Designing a nanobody against Fluviicola aspartate decarboxylase

An arginine on a helix marked this site on Fluviicola aspartate decarboxylase, offering both a charged tip for salt bridges and a long stem to pack against. Every structure and outcome below was computed, and no binding was measured.

Target sequence: MINLLKSKIQELVVSESSLDYPGSISLPIELIRMANLTEFEQVFVNNKTSGARISTYVVLSKQNGFVSLNGAASHHFKKGDIIHVLSYRMVDEAEAPRFRPTLVRANDKNEVIEAIPYFI

Starting nanobody: QVKLQQSGGGLVQPGGSLRLSCAASESISSFRTMGWYRQAPGNQRELVATIFSDGFTYYADSVKGRFTISRDNAKNTVYLQMNNLEPGDTAVYYCNLFGYIDDIVQVNYWGQGTQVTVSS

Folding the sequences together gives this model.
């Protein structure tokens, strides 16, 4: 078994960063579904703007287009930062050559504009 | 290889309706998502509507309430019902089938494109 990239959401814009909530990333249901994610799934969040990387879990945002970094993550992210969200899964080594992640691209309003095969 | 054949489209007056069809050469019931994208001259291709295998739907904000995505698994066909059309809906529309074979191999099929023109 090896750990492979399962999902990547590119170019999200941070809507809010708050210490007052439990550590998480809030994502709209459309992003969760299109990116093949599940509520409470472990993800990594890469800050393209600052270069920071954290590990956290997904929670559902009740607001369309609203993406927030909560809790201690707020020290590494601020409103307007550009981020990538990555999810990994364990895949049998025999299946690994056939496995392909889901790539989701968003616009500056955090709306899904495409879901495509990830090619390097 | 799934072959997608699009039909429908054409010229319509503002406020009019069109129904786009996308017929697949194989079963569509196993695909994770079926969707419609559009591309106007000078713009990037954008997601319009998606339907998931469990019936969850996503619509771009610009088409919510006016467009309805549906499928007929017996006919291997995906539809886009477009009501109250506006000049801003003028684009080439592409259907897309996306999924995984054996939960591992990603597949992504595109139709040939159908022109929709909304003009007075």

Residues are numbered sequentially along each chain, without an antibody numbering scheme. Initially, the binder's CDR2 covered the target helix bearing that arginine, Arg33. Its framework lay along the target strand around Ile113, and its CDR3 reached the region from Glu95 to Thr102. Each variant was built on the baseline, the best design up to that point.

1. With Arg32Leu + Thr50Ile + Tyr58Glu, predicted binding weakened sharply, and no reliable pose emerged. In the baseline, binder Arg32 had hydrogen-bonded to target Asn36, Thr50 had rested on Met34, and Tyr58 on Glu30. Leucine cannot make that bond, and glutamate may have repelled Glu30, but no edit was isolated.

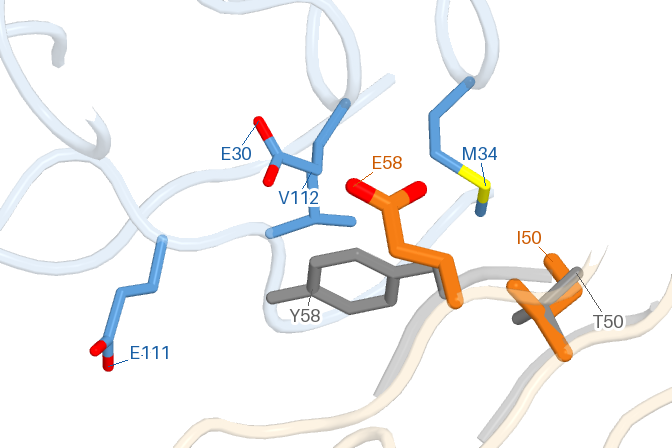
Tyr58Glu and Thr50Ile laid onto the baseline pose near target Glu30, Met34, Glu111 and Val112, with old side chains gray, new ones orange and target residues blue. Here and below, any dashes link polar atoms that lie close in one sampled model; the text counts only contacts that most of the models share.

2. The predicted effect of Asn108Ala on affinity was beneficial. This CDR3 position kept its contact with target Pro117, whose nonpolar ring plausibly suited a methyl group better than an amide. Binder Arg45 gained a salt bridge to target Glu114 and Gln44 a hydrogen bond to Arg105, although Tyr100 lost its bond to Thr102. This variant became the baseline.

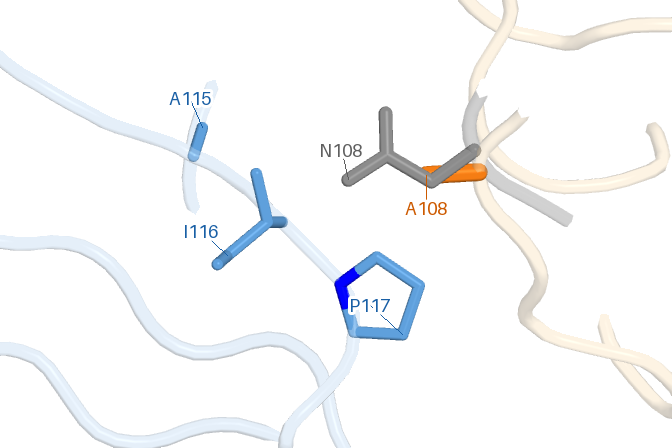
Asn108Ala beside target Ala115, Ile116 and Pro117.

3. The binder bearing Phe52Val was predicted to engage the target less tightly than the baseline. The CDR2 phenylalanine had covered target Arg33 and Met34, whereas valine made no lasting contact, probably being too short to reach the helix.

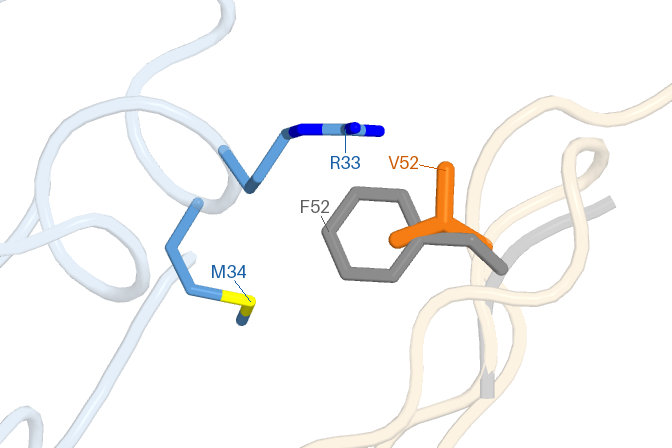
Phe52Val beside target Arg33 and Met34.

4. With Asp54Leu + Gln106Gly, modelled binding fell steeply, leaving no trustworthy pose. The edits removed the CDR2 charge that had paired with target Arg33 and the CDR3 side chain that had lain against Arg100. Either loss could have been responsible.

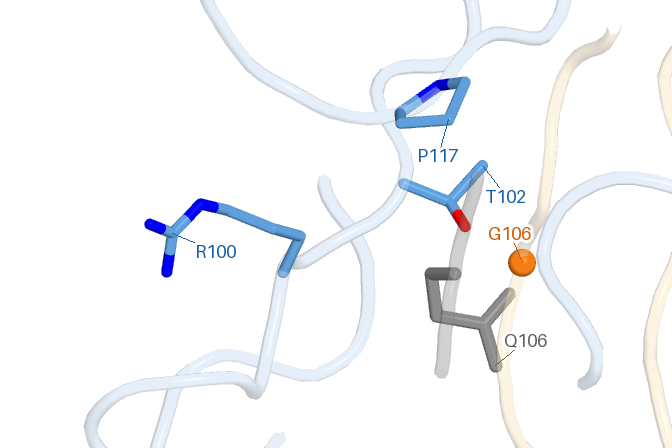
Gln106Gly near target Arg100, Thr102 and Pro117.

5. For Phe52Tyr + Phe56Ile + Tyr58Gly, the expected effect on affinity was strongly detrimental, and the complex could not be placed with confidence. These CDR2 rings had covered target Ile29, Glu30, Arg33 and Met34, and Tyr58 had also hydrogen-bonded to the Val112 backbone. Removing two rings probably cost much of that coverage.

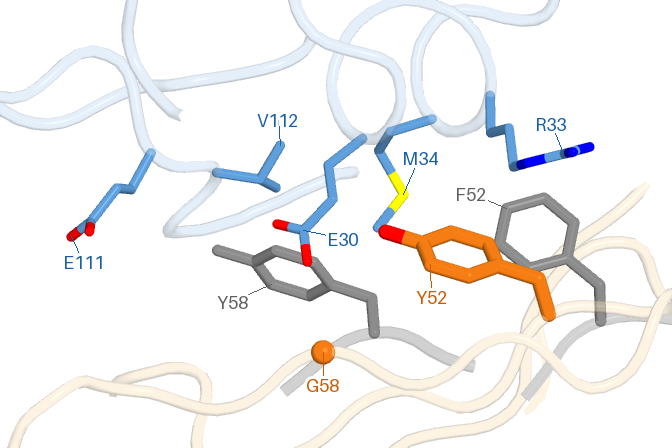
Phe52Tyr and Tyr58Gly near target Glu30, Arg33, Met34, Glu111 and Val112.

6. The binder bearing Arg32Tyr + Phe56Trp was predicted to hold the target less tightly. In CDR1, tyrosine traded packing on target Asn36 for a hydrogen bond to the Arg33 backbone. Tryptophan kept Ile29 and Arg33 and added Glu30. These contacts did not explain the decline.

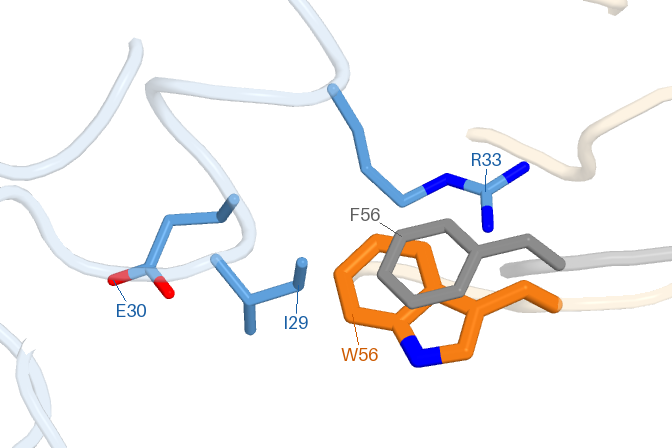
Phe56Trp beside target Ile29, Glu30 and Arg33.

7. With Val107Ser, predicted binding held about steady. The CDR3 valine had only grazed target Pro117, so losing that contact apparently cost little, even though binder Arg45 also lost its salt bridge to Glu114. The baseline kept valine.

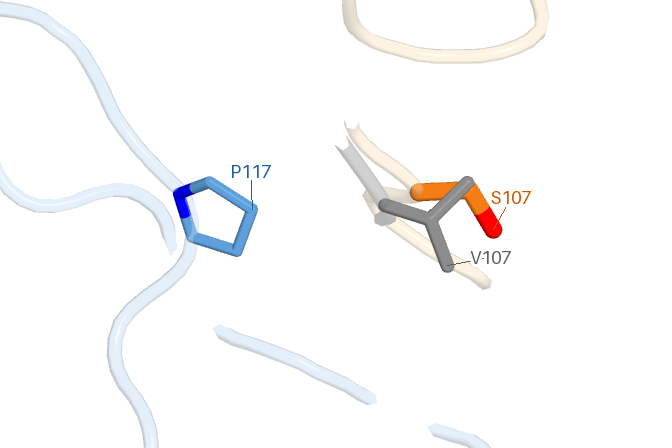
Val107Ser near target Pro117.

8. The computed effect of Thr50Leu + Phe56Tyr on affinity was detrimental. Both positions kept their target partners, Met34 for the first and Ile29 and Arg33 for the second. However, binder Tyr37 and Leu47 lost hydrogen bonds to the backbone of target Ala115 and Ile113. The added bulk may have shifted the framework along that strand.

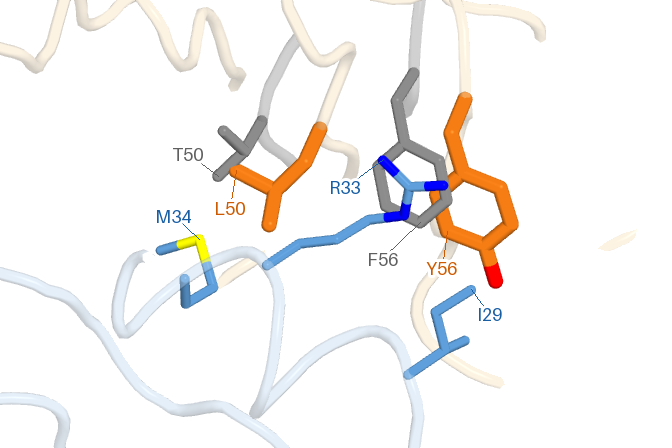
Phe56Tyr and Thr50Leu beside target Ile29, Arg33 and Met34.

9. The binder bearing Thr50Asn + Tyr58Phe was expected to engage the target far less tightly. Asparagine only brushed target Met34. Phenylalanine packed against Glu30, Met34 and Val112 but lacked a hydroxyl to bond with the Val112 backbone. Binder Leu47 also lost its hold on Ile113, again suggesting a loosened grip on the strand.

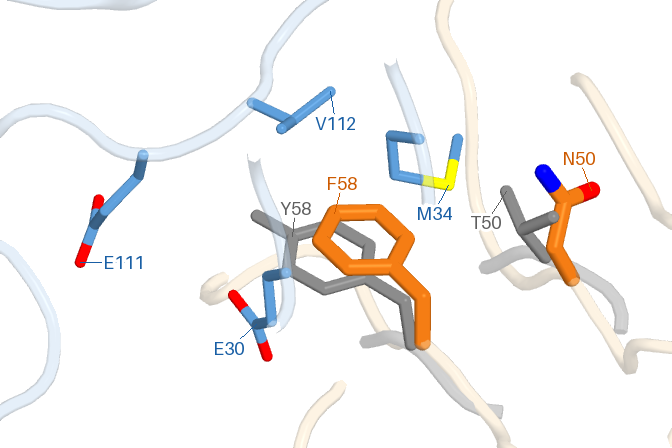
Tyr58Phe and Thr50Asn near target Glu30, Met34, Glu111 and Val112.

10. With Arg32Trp + Ala108Met, predicted binding weakened. Tryptophan lay against target Asn36 as arginine had, while methionine kept Pro117 and added Ile116. Crowding was possible at either position, but the contacts showed no clear cause.

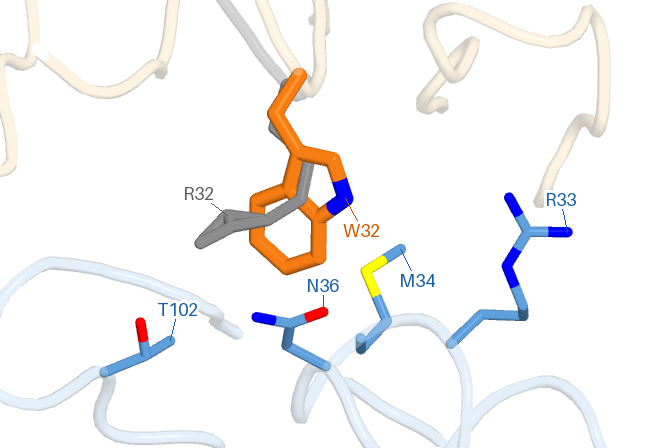
Arg32Trp near target Arg33, Met34, Asn36 and Thr102.

11. For Thr50Met, the modelled effect on affinity was detrimental. Both side chains rested against target Met34, so the contacts offered no explanation. This lone edit, alongside the earlier replacements at position 50, suggested that compact threonine fitted the space best.

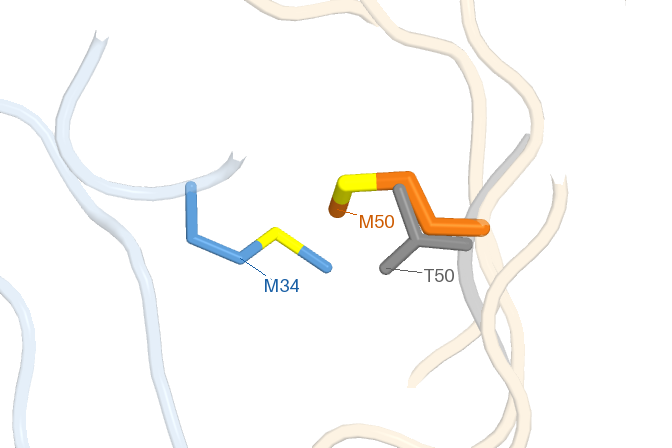
Thr50Met beside target Met34.

12. The binder bearing Ile101Pro + Val105Thr was predicted to engage the target more tightly. Threonine, similar in shape to valine, replaced packing on target Arg98 with a hydrogen bond. Position 101 made no lasting contact before or after, though proline may have stiffened CDR3. The pair entered the baseline with their contributions unresolved.

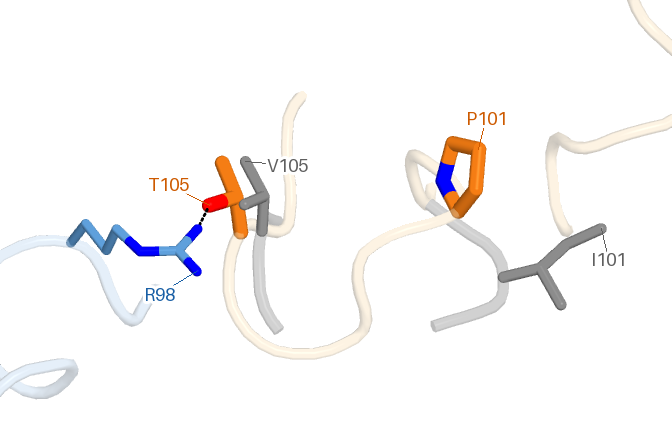
Val105Thr and Ile101Pro near target Arg98.

13. With Phe52Ile + Ser53Asn + Tyr100Gly, predicted binding improved. Isoleucine gave up target Met34 but, longer than valine, still reached Arg33. Positions 53 and 100 had no stable contacts in either design. Binder Phe56 gained packing on Glu30, and Arg32 hydrogen-bonded to Asn36 despite nearing the like charge of Arg33. The binder may have settled differently against the helix, and all three edits were carried forward.

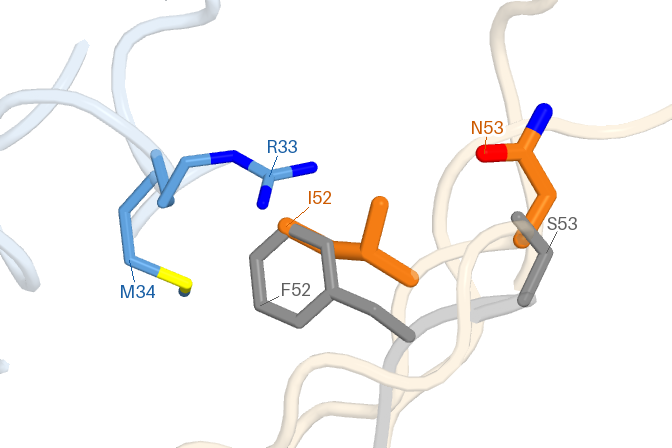
Phe52Ile and Ser53Asn near target Arg33 and Met34.

14. The expected effect of Ile52Phe + Ile104Leu + Ala108Ser on affinity was strongly detrimental. Phenylalanine regained target Met34, and leucine extended CDR3 packing from Glu95 to Arg98 and Phe99. Polar serine, however, only skimmed Ala115 through Pro117, and binder Arg32 and Tyr37 lost their hydrogen bonds to Asn36 and Ala115. The new packing apparently did not offset those losses.

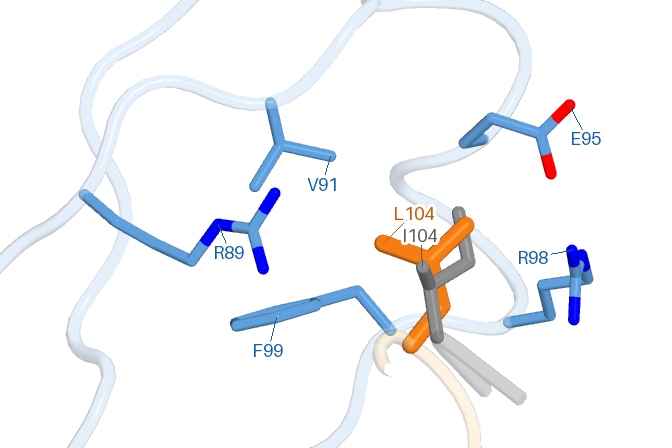
Ile104Leu near target Arg89, Val91, Glu95, Arg98 and Phe99.

15. The binder bearing Tyr58Lys + Phe98Arg was predicted to hold the target far less tightly. Lysine formed a salt bridge with target Glu30 but lost Met34 and the Val112 backbone bond. In CDR3, arginine hydrogen-bonded to Thr102 and Ala115, yet of the nonpolar Ala115 to Pro117 patch that phenylalanine had covered, it packed only on Pro117. Charged side chains were probably poor substitutes for these rings.

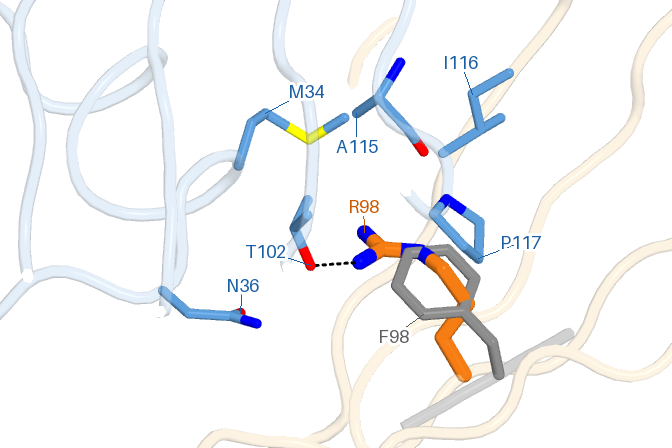
Phe98Arg near target Met34, Asn36, Thr102, Ala115, Ile116 and Pro117.

16. With Phe56Ser + Tyr58Phe + Phe98His, computed binding weakened greatly, and no dependable pose remained. The edits removed the ring over target Glu30 and Arg33, deleted the hydroxyl that had bonded to Val112, and put a more polar ring at the Ile116 patch. Their separate costs were unknown.

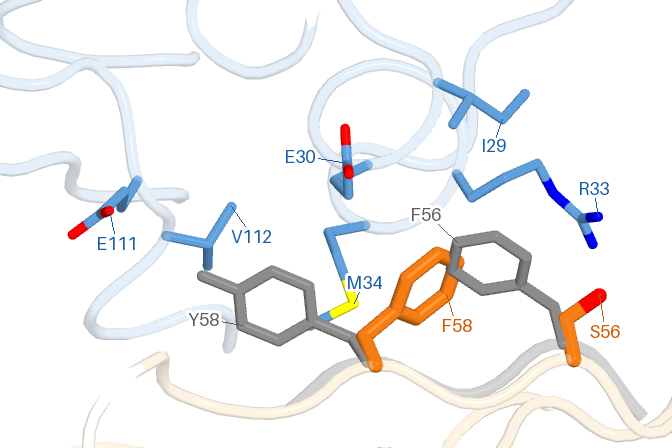
Tyr58Phe and Phe56Ser laid onto the baseline pose near target Ile29, Glu30, Arg33, Met34, Glu111 and Val112.

Variant 13 was the best overall, carrying Phe52Ile + Ser53Asn + Tyr100Gly + Ile101Pro + Val105Thr + Asn108Ala. Its interface was modelled with confidence, and its predicted binding was far better than that of the starting design.

Final nanobody: QVKLQQSGGGLVQPGGSLRLSCAASESISSFRTMGWYRQAPGNQRELVATIINDGFTYYADSVKGRFTISRDNAKNTVYLQMNNLEPGDTAVYYCNLFGGPDDITQVAYWGQGTQVTVSS

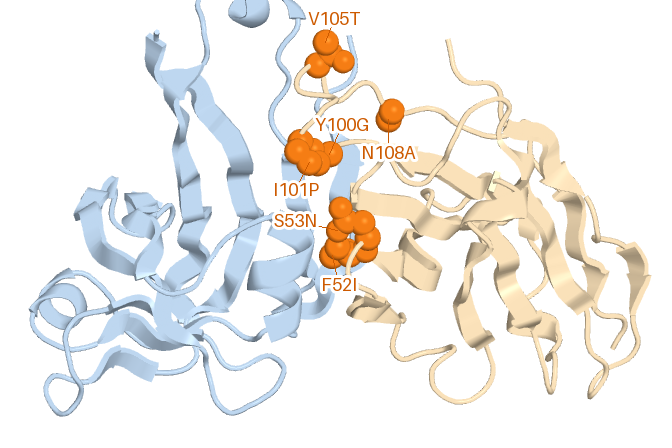
The final complex, with the target pale blue, the binder pale orange and side chains that differ from the start as orange spheres.

Against the target helix, the predictions favored binder Asp54 paired with Arg33, a nonpolar residue at 52 long enough to reach that arginine, Phe56 over Glu30 and Arg33, and compact Thr50 on Met34. Binder Arg32 bonded to neighboring Asn36, while Tyr58 linked the helix to the Val112 backbone. Along the target strand, they favored keeping the backbone bonds made by binder Leu47 and Tyr37, with aromatic Phe98 over Ala115 to Pro117 and small, nonpolar Ala108 on Pro117. Binder Gln106 held target Arg100 and Thr102. The predictions disfavored extra bulk at 50, valine at 52 and, with less certainty because those edits came in groups, replacing the rings at 56, 58 and 98 or adding contacts at the expense of the strand's hydrogen bonds.